# A nanobody against a bacterial carrier domain

A surface that mixes greasy side chains with acidic ones sets a binder two tasks: to shield the nonpolar groups from water, and to avoid burying a charge without a partner. Here that surface belonged to a bacterial carrier domain-containing protein, and the binder was a 120-residue nanobody. All structures came from modeling, and every statement about binding is a prediction drawn from them, not a measurement.

Target sequence, possibly one domain of a larger protein: MIKDIVFEAVKSVNKELKNKDLEVVSEETILFERLDSMAILDLILEIEGSIQVEYGRYIQVADDTMMDAIKTPFKTVGTLVEFIEGKV

Starting nanobody: QVKLQQSGGGLVQPGGSLRLSCAASESILSNNVLGWYRQAPGNQRELVATILRGDNILYADSVKGRFTISRDNAKNTVYLQMNNLEPGDTAVYYCNLRRMYGPRGSTDYWGQGTQVTVSS

Predicted complex (target, then binder):
């Protein structure tokens, strides 16, 4: 499911970041304010790859609002899950 | 082994323009992720611009409207056109190629870095 994909992707990216606030992941977990631009890109690519494996097709997660602090779907794990679910 | 050869940096006045180039040693730009990153002294390396799969392009908010990433597959080269440069753009710029081996496997290749200095 999309939620599981996003949860595992956050944990995978955090193996490099070692950010304590991302060790336990829930839908309320804050993302954008805790991730630098490299980490956001890594997260996007991890999710797109996992969706391709699980759903057998490419779904574009990246969008031109990704880096906009006001409009980004990356505010929390929950907002990101809802954004991706709207695309599948 | 993929090598990335960077060129085109230098010193420029505020408001000026530079074009960075990054030539890959193999014909592998298609179906891979291409990007430009920068690192100023005392800061973490940050994404500037990237071309993702499906030719989806992302820019850092600080460079939107001023920088353009592009590629020329025939020349196996990625470009960063930088216009209306500001002192805050001063950094070492790195090109990146993330070679995709299917939906999950990837390897990053990095250029050596090119200094860009914007000073009044």
């Amino acid at each position: 499911m999309i939620k599981d994909i996003v949860f595992e992707a956050v944990k995978s990216v955090n193996k490099e970041l070692k950010n304590k606030d991302l060790e336990v992941v829930s839908e309320e977990t804050i993302l954008f304010e805790r991730l630098d631009s490299m980490a956001i890109l890594d997260l996007i690519l991890e999710i797109e790859g996992s969706i391709q494996v699980e759903y057998g097709r490419y779904i574009q997660v990246a969008d031109d609002t990704m880096m906009d602090a006001i409009k980004t779907p990356f505010k929390t794990v929950g907002t990101l899950v809802e954004f991706i679910e709207g695309k599948v | 082994q993929v090598k990335l050869q960077q060129s085109g940096g230098g010193l420029v006045q505020p408001g000026g323009s530079l074009r960075l180039s990054c030539a890959a040693s193999e014909s592998i730009l298609s179906n891979n992720v291409l990007g430009w990153y920068r690192q100023a002294p005392g800061n973490q390396r940050e994404l500037v611009a990237t071309i993702l799969r499906g030719d989806n392009i992302l820019y850092a908010d600080s460079v939107k409207g001023r920088f353009t990433i592009s590629r020329d597959n025939a020349k196996n080269t990625v470009y960063l056109q930088m216009n209306n440069l500001e002192p805050g753009d001063t950094a070492v710029y790195y090109c990146n190629l993330r070679r995709m081996y299917g939906p999950r496997g990837s390897t990053d290749y990095w250029g050596q870095g090119t200094q860009v200095t914007v000073s009044s």

Residues are numbered sequentially along each chain, not by an antibody scheme.

## The starting interface

The binder's framework residues Tyr37, Arg45 and Trp110 surrounded target Met38. From CDR2, Leu52 lay against target Leu41, Asn56 and Leu58 met the loop around target Ala62, and Arg53 formed a salt bridge with target Glu48 and a hydrogen bond with Gln52 while resting on Tyr58. From CDR3, Arg98 paired with target Asp42, and Pro103 and Arg104 covered the helix from target Gly49 to Val53.

## CDR2 and the CDR3 tip

The first design changed binder arginine 53 to tyrosine and proline 103 to asparagine, and was predicted to bind more loosely than the start. No reliable bound arrangement emerged. Tyrosine could not replace the charge facing target Glu48, and asparagine put a polar group where proline had covered Gly49, Gln52 and Val53. Either edit, or both, could have been responsible.

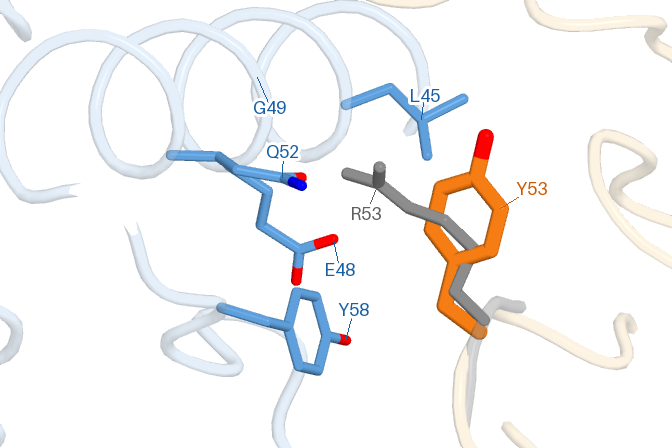
Arginine 53 to tyrosine near target Glu48, Gln52 and Tyr58, with the old side chain gray, the new one orange and target residues blue. Throughout, dashed lines are the polar contacts of just the one model drawn; a bond that most other predictions lack is treated as absent in the text.

The predicted effect of changing binder threonine 50 to lysine was much weaker binding. The threonine had only grazed target Leu41, and with lysine the model could not place the binder with confidence. A long, charged side chain probably found neither room nor a partner beside that leucine.

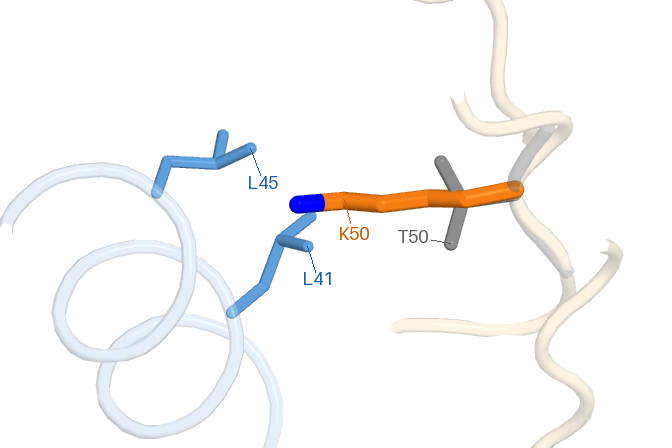
Threonine 50 to lysine, overlaid on the earlier design's pose, with target Leu41 and Leu45.

With binder arginine 53 changed to alanine, predicted affinity fell, and the docking became uncertain. A methyl group could offer neither the polar bonds to target Glu48 and Gln52 nor the arginine's reach across Tyr58. Losing this arginine was thus unfavorable even with Pro103 intact.

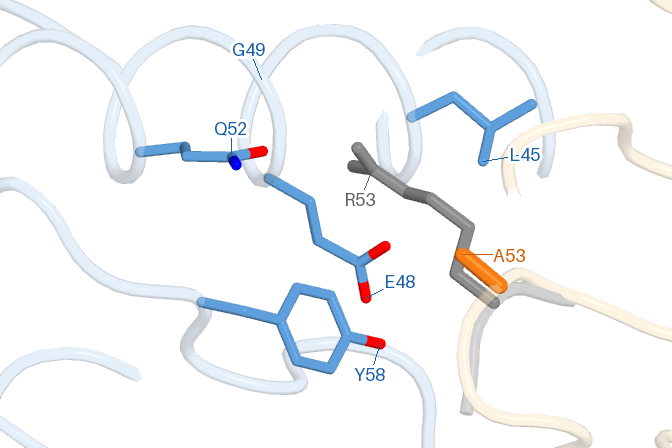
Arginine 53 to alanine, with target Glu48, Gln52 and Tyr58.

Changing binder leucine 58 to isoleucine produced tighter predicted binding than the start. The leucine had touched target Ala62, whereas the isoleucine lay against Asp63 and Met66. Branching nearer the backbone may have fitted this loop better, and methionine is a good nonpolar partner. The gain came although binder Arg53 lost its salt bridge to target Glu48. This became the best design so far, and Ile58 was carried forward.

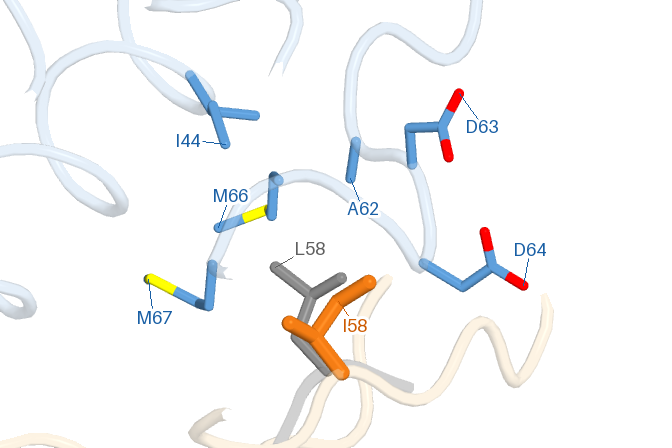
Leucine 58 to isoleucine, with target Ala62, Asp63 and Met66.

Taking binder isoleucine 58 on to phenylalanine was expected to make binding far weaker. The fit against target Asp63 and Met66 gave way to an unresolved placement. Since leucine and isoleucine had both been accommodated, the rigid ring was probably too large or the wrong shape.

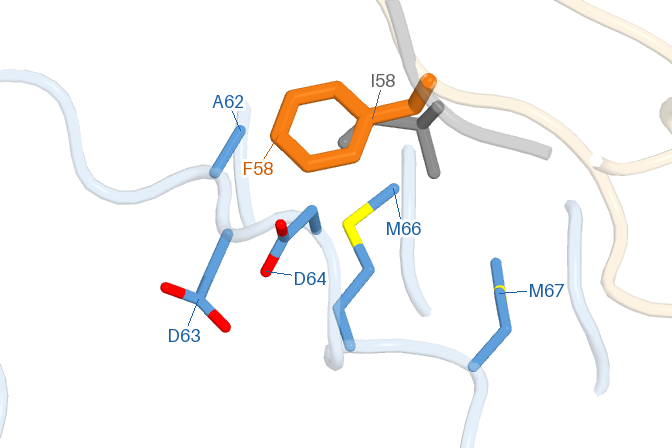
Isoleucine 58 to phenylalanine, with target Asp63 and Met66.

With binder tyrosine 59 changed to tryptophan, modeled affinity dropped. Both rings merely brushed target Met67. Elsewhere, binder Arg104 gained contact with target Ser50, but Leu52 left target Leu41, and Arg53 and Asn56 lost hydrogen bonds to target Gln52 and Gln60, respectively. The larger ring may have disturbed CDR2 indirectly.

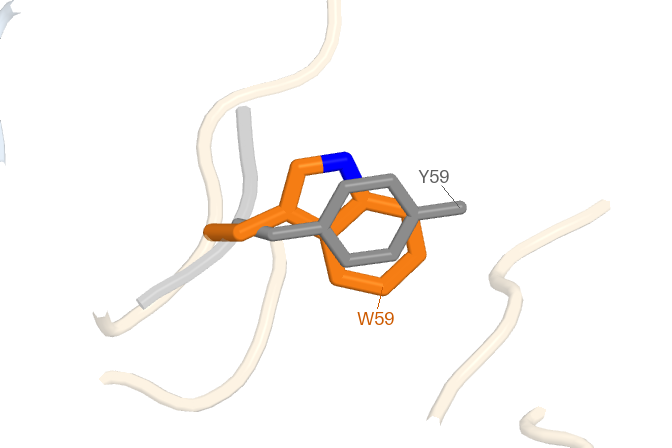
Tyrosine 59 to tryptophan, with no target residue near enough to be drawn.

## CDR3 along the target's helical face

Changing binder arginine 98 to threonine together with proline 103 to tryptophan produced far looser predicted binding than the best design so far, and no trustworthy complex. Threonine lacked the charge and length with which arginine had engaged target Asp42 and Leu45. Tryptophan put a bulky ring where proline had sat close to target Gly49. This design could not separate the two effects.

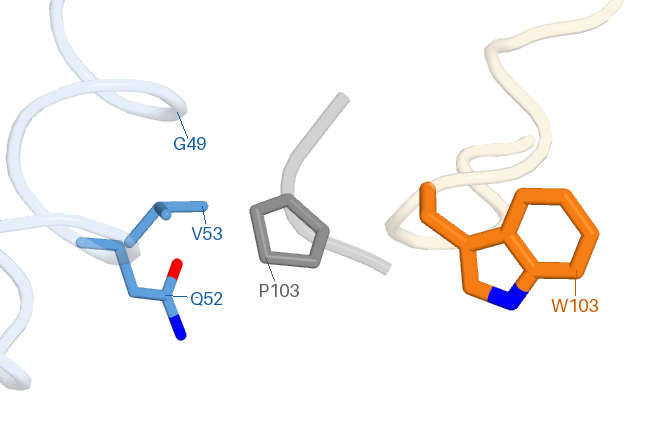
Proline 103 to tryptophan, overlaid on the earlier design's pose, with target Gly49, Gln52 and Val53.

The expected effect of changing binder arginine 98 to glycine was a large loss of binding strength, and the model settled on no dependable arrangement. Arginine had done two jobs, pairing its charged tip with target Asp42 and packing against Leu45. Glycine could do neither, and may also have made the loop more flexible.

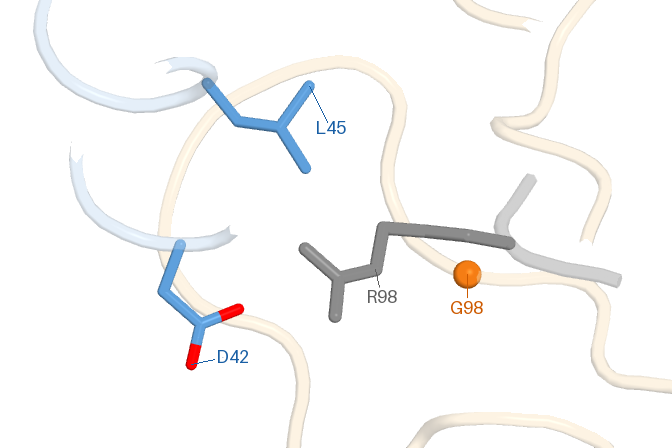
Arginine 98 to glycine, with target Asp42 and Leu45.

With binder arginine 104 changed to tyrosine, computed affinity declined. The ring kept the contact with target Val53 but not the hydrogen bond to Ser50. Nonpolar contact alone seemed insufficient here, and the flexible arginine was perhaps better able to reach both partners.

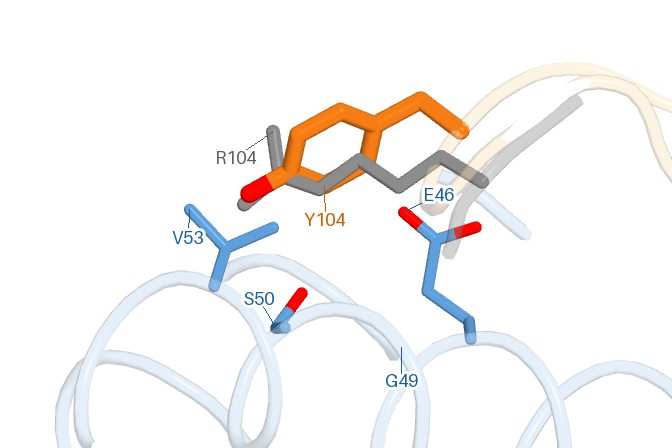
Arginine 104 to tyrosine, with target Ser50 and Val53.

## CDR2 facing target Leu41 and Tyr58

Changing binder leucine 52 to proline gave looser predicted binding. Leucine had covered target Leu41, while the proline design could not be docked convincingly. Proline is shorter and restricts the backbone, so it may have both uncovered the patch and reshaped the loop.

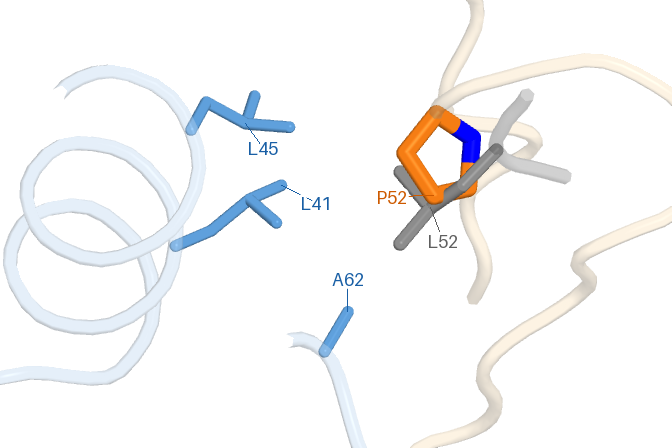
Leucine 52 to proline, with target Leu41, Leu45 and Ala62.

Changing binder leucine 52 to arginine was expected to weaken binding greatly, and it too left the placement uncertain. It substituted a charged group for the nonpolar contact with target Leu41. Burying that group would be costly, which could explain why arginine fared worse than proline.

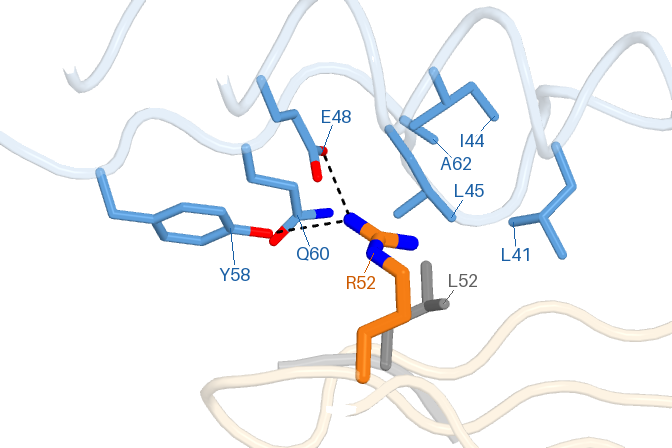
Leucine 52 to arginine, with target Leu41, Ile44, Leu45 and Glu48.

With binder arginine 53 changed to valine, predicted affinity fell and no clear binding arrangement remained. By this stage the arginine had no salt bridge, but it still hydrogen-bonded to target Gln52 and rested on Tyr58. Valine, like alanine, probably lacked the necessary reach and polar tip.

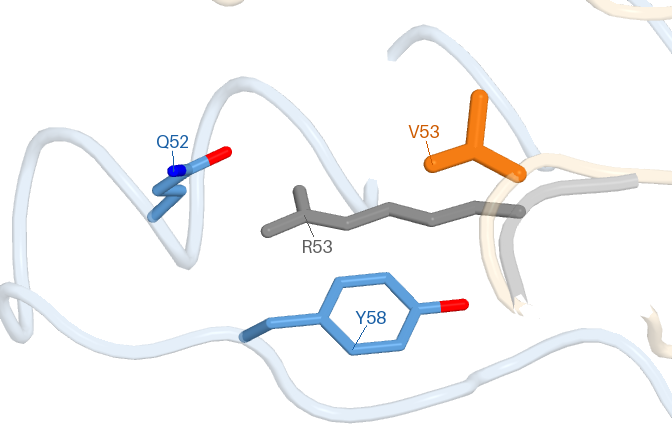
Arginine 53 to valine, with target Gln52 and Tyr58.

## CDR3 and the CDR2 turn

Changing binder glycine 102 to serine produced predicted binding about equivalent to that of the best design so far. Neither residue touched the target consistently, which may explain the tolerance. Binder Arg104 gained contact with target Ser50, while Leu52 lost contact with target Leu41. The edit was not kept.

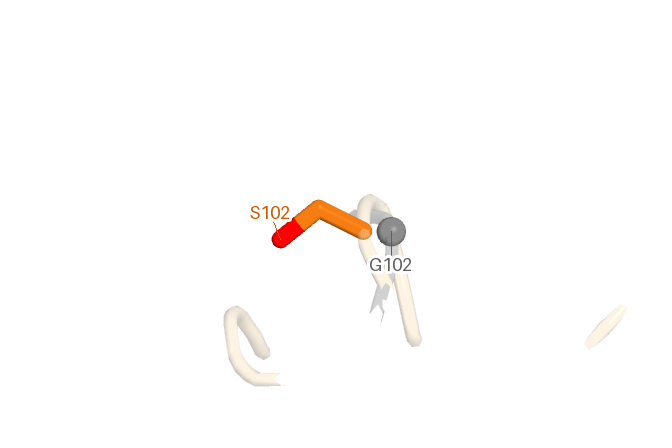
Glycine 102 to serine, with no target residue within drawing distance.

Changing binder asparagine 56 to leucine was predicted to make binding much stronger. Asparagine had touched and hydrogen-bonded to target Gln60, whereas leucine spread across Gln60, Ala62 and Asp63. Even polar residues offer nonpolar carbon atoms, and covering these was plausibly worth more than a hydrogen bond that water could also supply.

Binder Arg53 traded its hydrogen bond to target Gln52 for a backbone hydrogen bond with Gln60. Binder Arg104 settled against target Ser50, and Lys64 lost its bond to the backbone of target Asp64. Leu56 joined Ile58 in the best design so far.

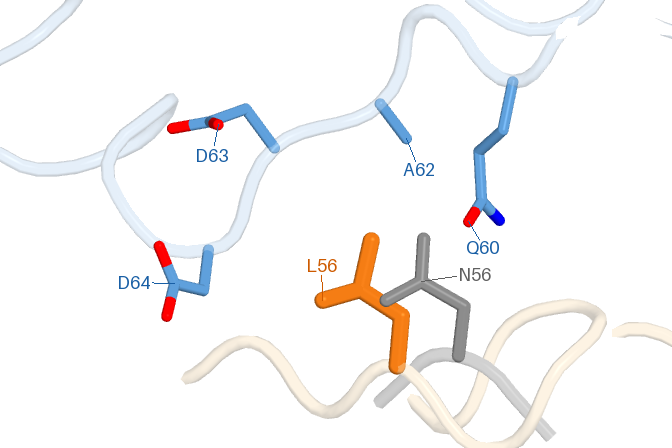
Asparagine 56 to leucine, with target Gln60, Ala62 and Asp63.

With binder arginine 98 changed to asparagine, modeled affinity fell sharply. The short, neutral amide made no lasting contact where arginine had engaged target Asp42 and Leu45. Binder Arg104 also let go of target Ser50 and Val53, suggesting that Arg98 helped hold the rest of CDR3 in place.

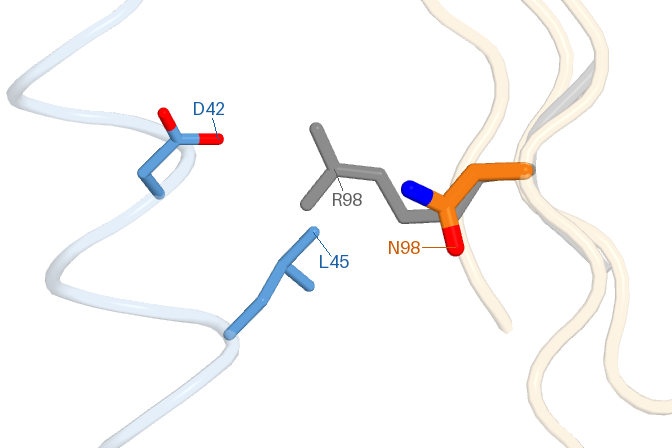
Arginine 98 to asparagine, with target Asp42 and Leu45.

Changing binder glycine 54 to asparagine and glycine 105 to lysine produced tighter predicted binding than the best design so far. Neither glycine had made steady contact. Asn54 only skimmed target Tyr58 and Gln60, and Lys105 found no regular partner, so the contacts did not explain the gain. Stiffer loops or added positive charge near an acidic target might have contributed, but neither edit was tested alone. Both were kept.

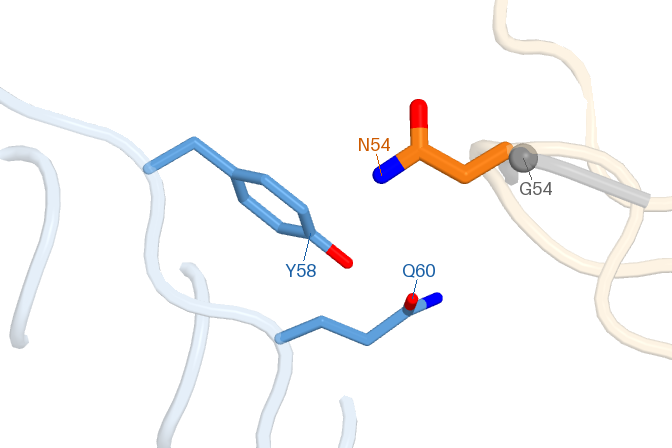
Glycine 54 to asparagine, with target Tyr58 and Gln60.

## The complete interface

The best design overall carried Asn54, Leu56, Ile58 and Lys105. It had a confidently modeled interface and was predicted to bind far more tightly than the start.

Final nanobody: QVKLQQSGGGLVQPGGSLRLSCAASESILSNNVLGWYRQAPGNQRELVATILRNDLIIYADSVKGRFTISRDNAKNTVYLQMNNLEPGDTAVYYCNLRRMYGPRKSTDYWGQGTQVTVSS

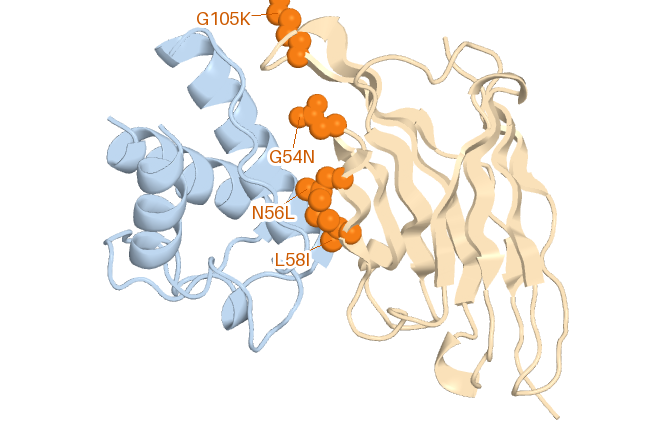
The final complex, with the target pale blue, the binder pale orange and side chains that differ from the start as orange spheres.

## What the target wanted from a binder

On the helical face, the predictions favored long, positively charged side chains with specific partners: binder Arg98 at target Asp42 and Leu45, Arg104 at target Ser50 and Val53, and Arg53 at target Gln52 and Tyr58, reaching Gln60 in the adjoining loop. They favored medium-sized aliphatic residues at binder Leu52, against target Leu41, and at Leu56 and Ile58, along the target loop from Gln60 to Met66.

Binder Pro103 and the framework residues around target Met38 stayed in contact in the final model, although the proline was never edited alone and those framework residues were never varied. Binder Asp61 remained near the like-charged target Asp68, an untested possible liability.

The predictions disfavored shortening the arginines at binder positions 53 and 98, tyrosine at 104, proline at 52 and larger rings at 58 or 59. Above all, they argued against giving up the pairing with target Asp42, crowding target Met66, or placing a long, positively charged side chain at binder position 50 or 52, beside target Leu41.